Scientist: The site on the acetolactate synthase small subunit from Permianibacter is mostly beta strand, with greasy side chains lying among charged ones. How does a nanobody cover the first kind while satisfying the second?

The target is: MESVMFLTVRNNEGALERLLRVTRHRGFAVQSLQVQNSRSQDIYDVTLRLTGERATENLSRQLGKLVDVMSVNAVAEPMLLRSAV

The starting nanobody is: QVQLQESGGGLVQAGGSLRLSCAASGRIFRLLDMGWFRQAPGKEREFVAAISSNGDRTYDADSVKGRFAISRDNAKNTVYLQMNSLKPEDTAVYYCAALLLGANGPSEILVLYWGQGTQVTVSS

A model of the two together, with the target as the first chain:
């Protein structure tokens, strides 16, 4: 099951590591992580693409409790499209 | 959450041109890759074109290569599809999509949000 979240994360030491640790501890595999500095330079805009067997609501709540994380926006129904060869 | 609204569709003669627009709402537009798909009656929805979030990469389906051009204006939260040298077989409903491209370009696309579609009809 594919899941996508957009997060805003304070650029604190270890912030990305804590985000990934919680994600893995909750049983999700990280398929991709994209991180960009936001306009303020002190904040990361994070795109997190995951696979897992569980719904993401609990993960979203846990990530939102991290002191580093300012917002979490989960995509409701992502759709994977593949082309042949 | 992102909402997408297409515009610019209509009736055009073969050989003509149209420019489709897709207005996106939401703060995360600049983080999204964007694309256009189309669906003709009785057919599956097919990929037309995609553009990366910063605009540095574009992809076109073989059937439209050299005739269609995707572009984006991140200041206006808008994506465009310039369609030139239109053919009757281009007749379809065109859908804007917000998506993530894989490492291999458009061979694997994760669509996050769909627009509602705009009809393009090319008469001979």
């Amino acid at each position: 099951m594919e899941s996508v979240m957009f997060l805003t994360v304070r650029n604190n030491e270890g912030a990305l590591e804590r985000l990934l640790r919680v994600t893995r501890h909750r049983g999700f595999a990280v398929q991709s992580l994209q991180v960009q500095n936001s306009r303020s330079q002190d904040i990361y805009d994070v795109t997190l693409r995951l696979t897992g067997e569980r719904a993401t609501e609990n993960l979203s709540r846990q990530l939102g409790k991290l002191v580093d994380v300012m917002s979490v926006n989960a995509v409701a129904e992502p759709m994977l499209l593949r082309s042949a060869v | 959450q992102v909402q997408l609204q297409e515009s610019g569709g209509g009736l055009v003669q073969a050989g003509g041109s149209l420019r489709l627009s897709c207005a996106a709402s939401g703060r995360i537009f600049r983080l999204l890759d964007m694309g256009w798909f189309r669906q003709a009656p009785g057919k599956e929805r097919e990929f037309v074109a995609a553009i990366s979030s910063n605009g540095d990469r574009t992809y076109d389906a073989d059937s439209v290569k050299g005739r269609f051009a995707i572009s984006r204006d991140n200041a206006k939260n808008t994506v465009y599809l310039q369609m030139n040298s239109l053919k009757p077989e281009d007749t379809a409903v065109y859908y804007c999509a917000a998506l993530l491209l894989g490492a291999n370009g458009p061979s694997e696309i994760l669509v996050l949000y769909w627009g509602q579609g705009t009809q393009v009809t090319v008469s001979s």

Colleague: All structures and outcomes here are computed, not measured, and numbering is sequential along each chain. The binder's CDR1 sits over target Phe6 and Asp45, while its CDR3 pairs backbones with the target strand running from Met79 towards Ser83. Each design is compared with the parent, the best so far.

Scientist: What's the verdict on Pro106 to Ile, in CDR3?

Colleague: Neutral: predicted binding is about the same, so the parent stays. The proline only grazes target Ser83. Isoleucine reaches target Val85, but binder Glu108 loses contact with target Leu80, perhaps an even trade.

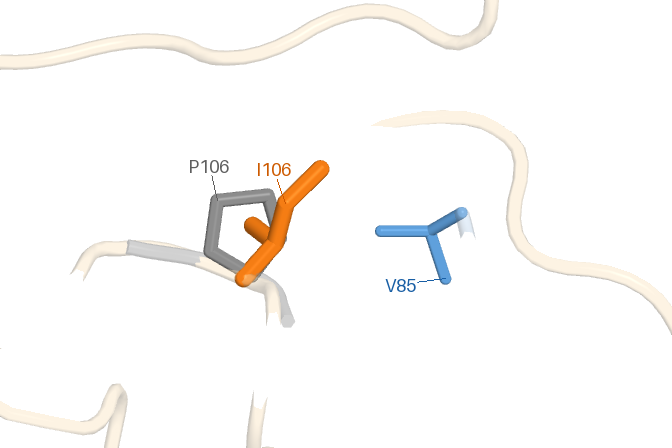
Pro106 to Ile beside target Val85, with the old side chain gray, the new one orange and target residues blue. Only one of the repeated predictions is pictured each time, with dashes for its possible hydrogen bonds; a bond that most other predictions lack is treated as absent in the text.

Scientist: Is complex formation favoured by Ile28 to Thr, Glu108 to Ile, Val111 to Asn and Tyr113 to Met together?

Colleague: Strongly disfavoured, the prediction says, with no reliable pose. The original residues touch target Phe6, Arg82, Leu81 and Val75, respectively. Two hydrophobic side chains turn polar and a salt bridge becomes impossible, but the blame can't be divided.

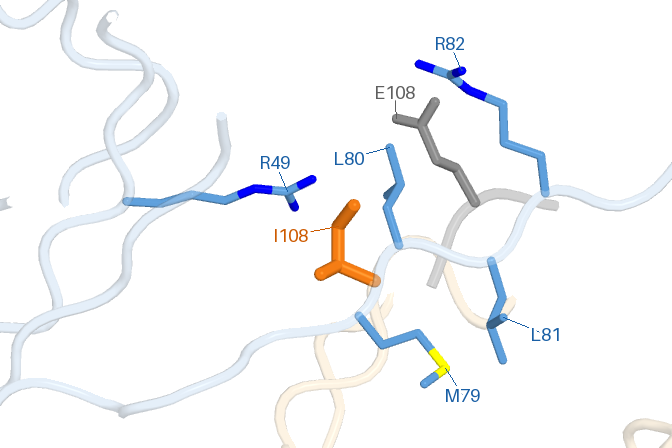
Glu108 to Ile, laid onto the parent's pose, near target Leu80 and Arg82.

Scientist: If the parent acquires Ser53 to Asn, Pro106 to Ile, Ser107 to Thr and Leu110 to Trp, which way does binding move?

Colleague: Upward, most likely, and this becomes the parent. Trp110 keeps leucine's contacts with target Arg49, Pro78 and Leu80, gives up Met79, and hydrogen-bonds to Glu2, as an indole NH can. Asn53 in CDR2 brushes target Gln34 and Gln36, while Thr107 retains the backbone bond to target Ser83. Tryptophan is a plausible contributor, though this design doesn't isolate it.

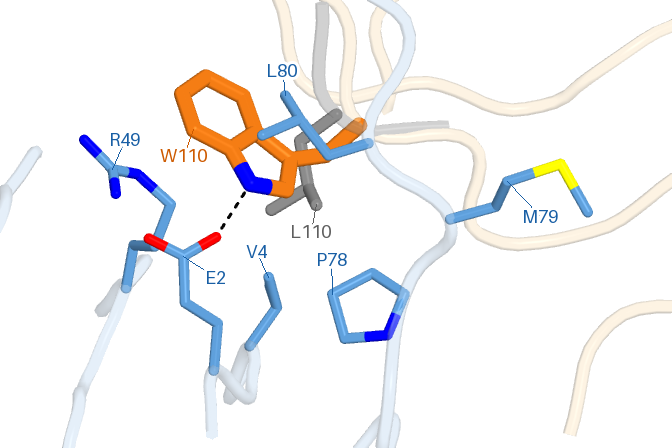
Leu110 to Trp among target Glu2, Arg49, Pro78 and Leu80.

Scientist: What's the verdict on Arg27 to Tyr, in CDR1?

Colleague: Unfavourable, with weaker predicted binding. Arginine has no lasting target contact, whereas tyrosine lies against target Phe6, Ser71 and Asn73 and hydrogen-bonds to Ser71. The added contacts don't explain the loss.

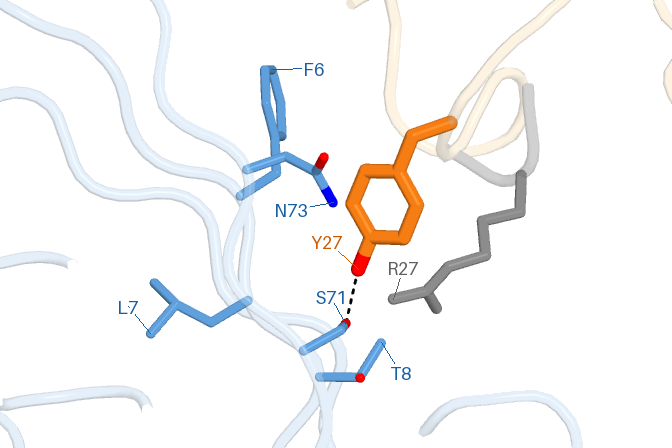
Arg27 to Tyr near target Phe6, Ser71 and Asn73.

Scientist: Does Leu32 to Asp favour the complex?

Colleague: It's heavily disfavoured in the model, and no trustworthy pose emerges. Leu32 rests on target Phe6. A carboxylate there would probably shed water with only a nonpolar ring in return.

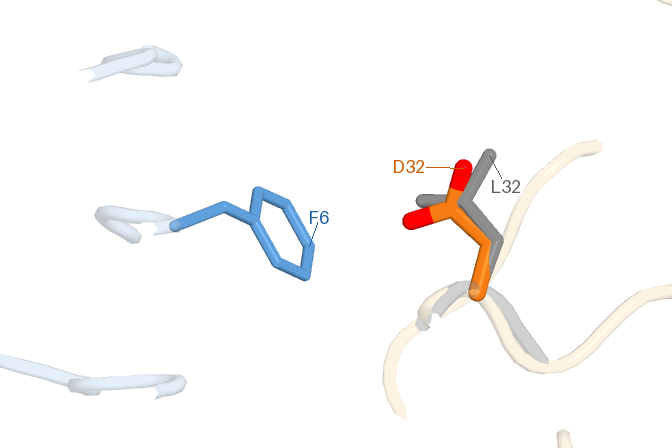
Leu32 to Asp, laid onto the parent's pose, beside target Phe6.

Scientist: Suppose the parent takes Trp110 to Tyr. Where does binding go?

Colleague: Downward, most likely. Tyrosine still covers target Arg49, Pro78 and Leu80, but hydrogen-bonds to Arg49 and no longer touches Glu2. I infer that the larger indole spans this patch better.

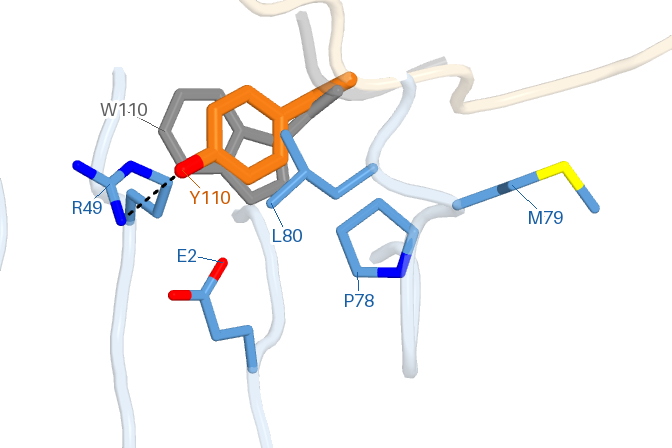
Trp110 to Tyr among target Glu2, Arg49, Pro78 and Leu80.

Scientist: Your verdict on Arg27 to Ser, Arg30 to Glu, Leu32 to Ile and Ile109 to Leu?

Colleague: Very unfavourable: predicted binding is far weaker and the pose uncertain. Arg30 forms a salt bridge with target Asp45, which glutamate would repel. The edits at 32 and 109 also alter branching beside target Phe6 and Leu81, so charge is only one suspect.

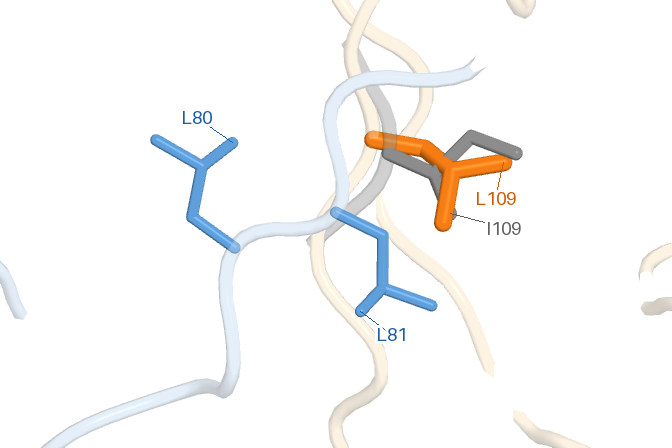
Ile109 to Leu, laid onto the parent's pose, by target Leu80 and Leu81.

Scientist: Is the complex favoured by Glu108 to Tyr, Trp110 to Arg, Val111 to Ile and Tyr113 to Ile?

Colleague: Sharply disfavoured, by prediction, without a dependable pose. Glu108's charge pairing with target Arg82 is removed, and Arg110 would bring positive charge near target Arg49. The residues touching target Leu81 and Val75 change too, so no single cause stands out.

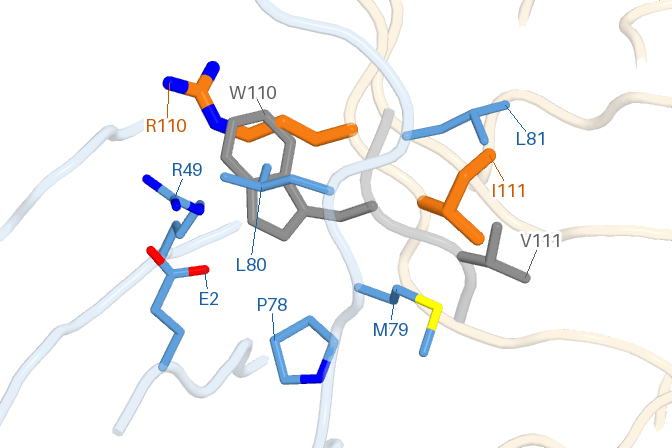
Trp110 to Arg and Val111 to Ile near target Glu2, Arg49, Met79 and Leu81.

Scientist: With Leu31 to Tyr in CDR1, which way would binding move?

Colleague: Upward, the model expects, and the edit is carried forward. Leucine touches target Phe6 and Asp45. Tyrosine adds Leu7 and Val46, and hydrogen-bonds to Thr8 and the Leu7 backbone. Binder Arg30 also gains a bond to target Thr8. The ring seems to fill space that leucine leaves open.

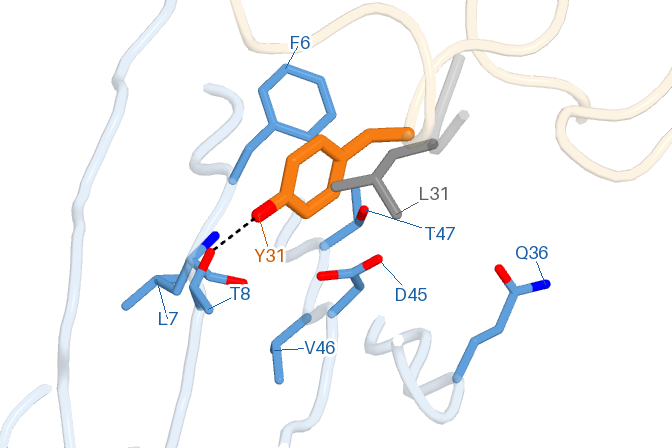
Leu31 to Tyr against target Phe6, Leu7, Thr8, Asp45 and Val46.

Scientist: What's the verdict on Glu108 to His?

Colleague: Very unfavourable, with much weaker computed binding. Histidine touches target Pro78 and Leu80, but the salt bridge to Arg82 disappears and the pose shifts. A mostly neutral ring apparently can't replace the carboxylate.

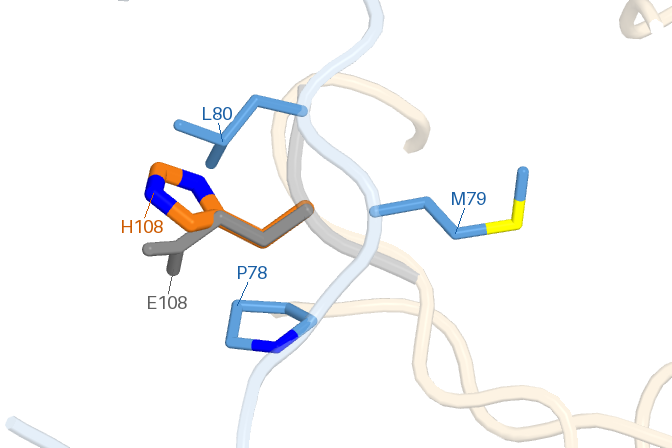
Glu108 to His, with the parent laid onto the new pose, near target Pro78 and Leu80.

Scientist: Do Arg30 to Phe, Ile109 to Phe, Val111 to Glu and Leu112 to Ile favour the complex?

Colleague: They're predicted to disfavour it greatly, leaving no credible pose. Phe30 can't pair charges with target Asp45, and Glu111 would put an acid against target Leu81. Leu112's fit among target Val4, Phe6, Val75 and Pro78 may suffer as well. These effects can't be separated.

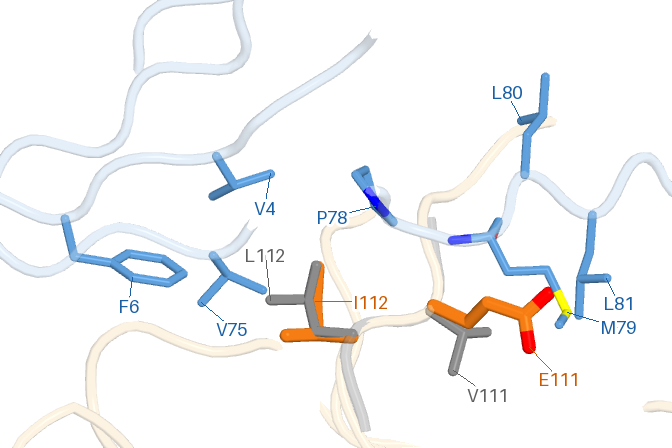
Leu112 to Ile and Val111 to Glu, laid onto the parent's pose, near target Val4, Phe6, Val75 and Leu81.

Scientist: Imagine Tyr31 to Leu, Leu100 to Phe, Thr107 to Ser and Ile109 to Val. Where does binding head?

Colleague: Probably downward. Leu31 loses tyrosine's hydrogen bonds, and Phe100 reaches only what leucine did: target Val4, Phe6 and Thr47. The strand pairing also slips, with residue 107 bonding to target Leu81 instead of Ser83, and 109 to Met79 instead of Leu81. Either the lost ring or the shifted register could be responsible.

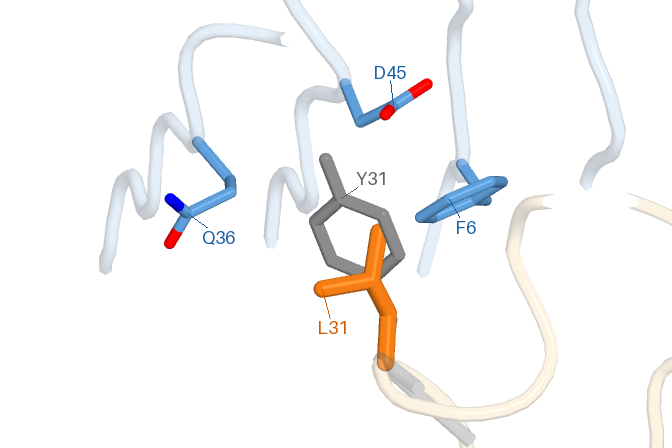
Tyr31 to Leu, with the parent laid onto the new pose, near target Phe6, Gln36 and Asp45.

Scientist: And the verdict on Glu108 to Arg?

Colleague: Very unfavourable: predicted binding falls steeply and the pose is different. Arginine lies against target Pro78 and Leu80 but would repel Arg82. Since histidine also fares badly, losing the salt bridge is the likelier common cause.

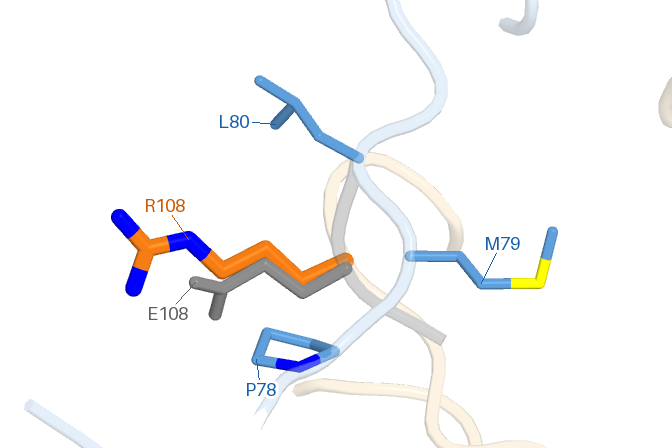
Glu108 to Arg, with the parent laid onto the new pose, near target Pro78 and Leu80.

Scientist: Is the complex favoured by Tyr31 to Leu, Leu32 to Ile, Asn53 to Ser and Ile106 to Pro?

Colleague: Strongly disfavoured in the prediction. Leu31 gives up target Leu7, Thr8 and Val46, and Ser53 lacks the hydrogen bond that Asn53 makes to target Gln36 in this parent. Ile32 still meets target Phe6, and Pro106 touches target Val85. The losses may add up, though none is isolated.

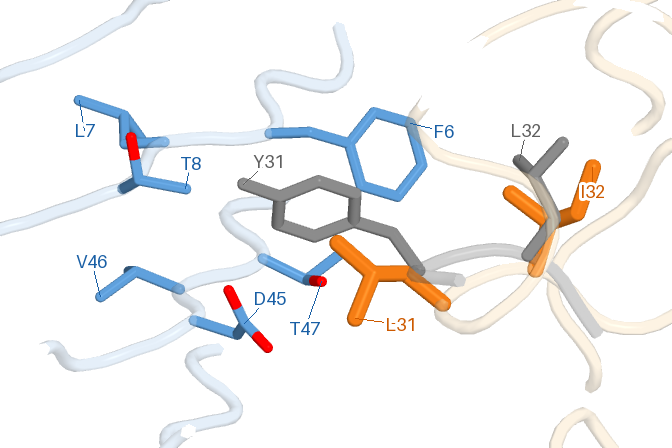
Tyr31 to Leu and Leu32 to Ile near target Phe6, Leu7, Thr8 and Asp45.

Scientist: If the parent gains Asn53 to His, which way does binding go?

Colleague: Far downward, most likely. Both side chains hydrogen-bond to target Gln36, so the contacts don't account for it.

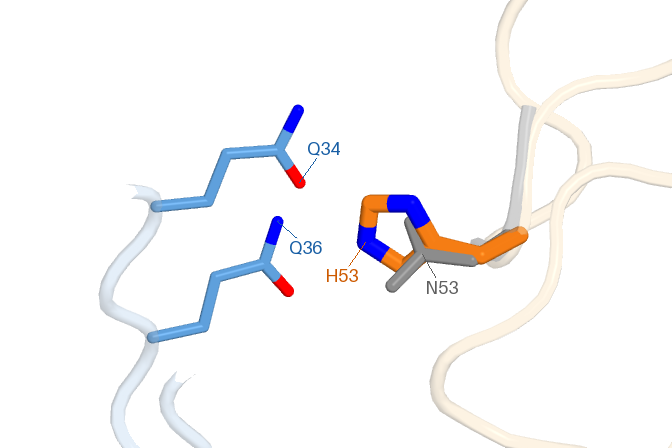
Asn53 to His beside target Gln34 and Gln36.

Scientist: What's the verdict on Tyr31 to Phe, Ser52 to Thr, Asp56 to Gly and Tyr113 to Trp?

Colleague: Favourable: predicted binding improves, giving a new parent. Phe31 keeps target Phe6, Leu7 and Asp45 without tyrosine's hydrogen bonds, suggesting the ring matters more than the hydroxyl. Trp113 covers target Val75 as tyrosine did, and CDR2 positions 52 and 56 make no stable target contact before or after. The credit belongs to the set.

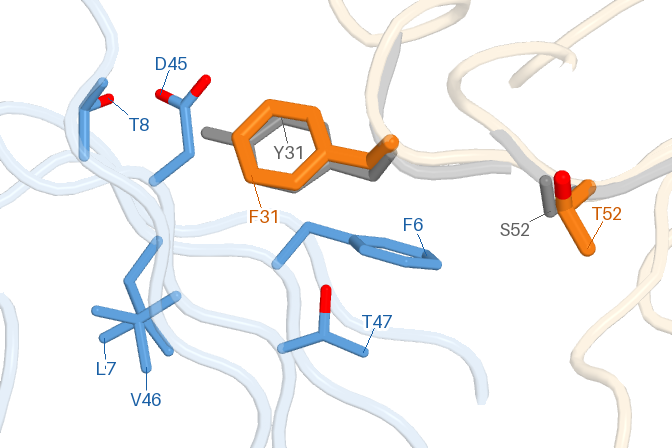
Tyr31 to Phe and Ser52 to Thr, with target Phe6, Leu7, Thr8 and Asp45.

Scientist: Does Trp110 to Leu favour the complex?

Colleague: It's disfavoured, according to the model. Leucine retains target Arg49, Pro78 and Leu80 but loses the hydrogen bond to Glu2. Tyrosine misses Glu2 too, which supports the idea that tryptophan's reach is what counts.

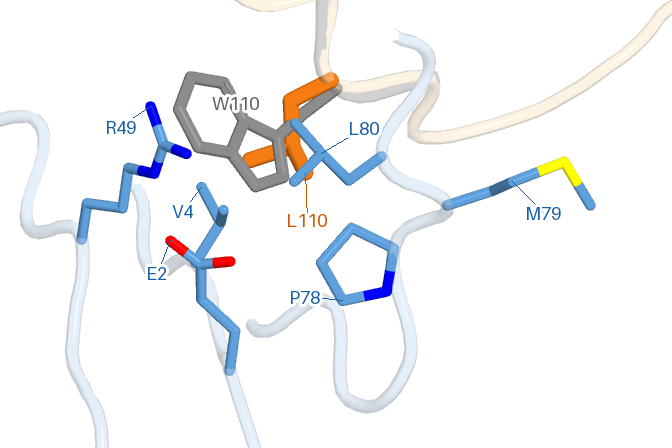
Trp110 to Leu among target Glu2, Arg49, Pro78 and Leu80.

Scientist: Given Arg30 to Ser, Phe31 to Leu, Thr107 to Ser and Trp110 to Leu, where would binding move?

Colleague: Steeply downward, most likely. Ser30 loses the salt bridge to target Asp45, Leu31 leaves target Phe6 and Leu7, and Leu110 misses target Glu2. Ser107 keeps its backbone bond. The predicted drop exceeds that for Leu110 alone, so the CDR1 edits probably contribute.

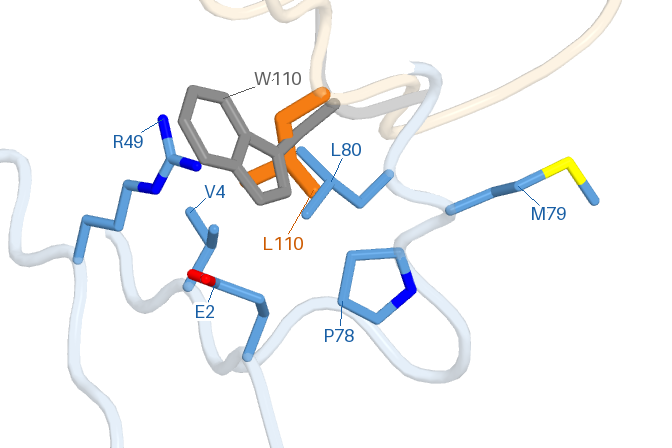
Trp110 to Leu near target Glu2, Arg49, Met79 and Leu80.

Scientist: Which design comes out best overall?

Colleague: The one carrying Phe31, Thr52, Asn53, Gly56, Ile106, Thr107, Trp110 and Trp113. It's predicted to bind far better than the start, with a confidently modelled interface.

Its sequence is: QVQLQESGGGLVQAGGSLRLSCAASGRIFRFLDMGWFRQAPGKEREFVAAITNNGGRTYDADSVKGRFAISRDNAKNTVYLQMNSLKPEDTAVYYCAALLLGANGITEIWVLWWGQGTQVTVSS

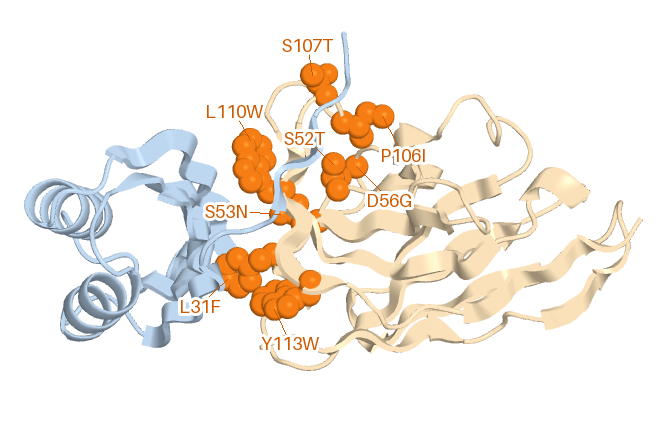
The whole final complex, target pale blue and binder pale orange, with side chains that differ from the start as orange spheres.

Scientist: So what does this target want from a binder?

Colleague: The predictions favour a hydrophobic cover for target Phe6, made from binder Ile28, Leu32, Leu112 and an aromatic ring at 31. They favour matched charges on either side, Arg30 for target Asp45 and Glu108 for target Arg82, though only the latter is tested singly. Tryptophan suits 110, where it reaches target Glu2. The best design also pairs the backbones of 107, 109 and 111 with target Ser83, Leu81 and Met79, and sets Leu100 on target Val4 and Trp113 on target Val75.

They argue against an acid at 32, losing the acid at 108, shrinking 110 to tyrosine or leucine, histidine at 53, and tyrosine at 27, despite its extra contacts.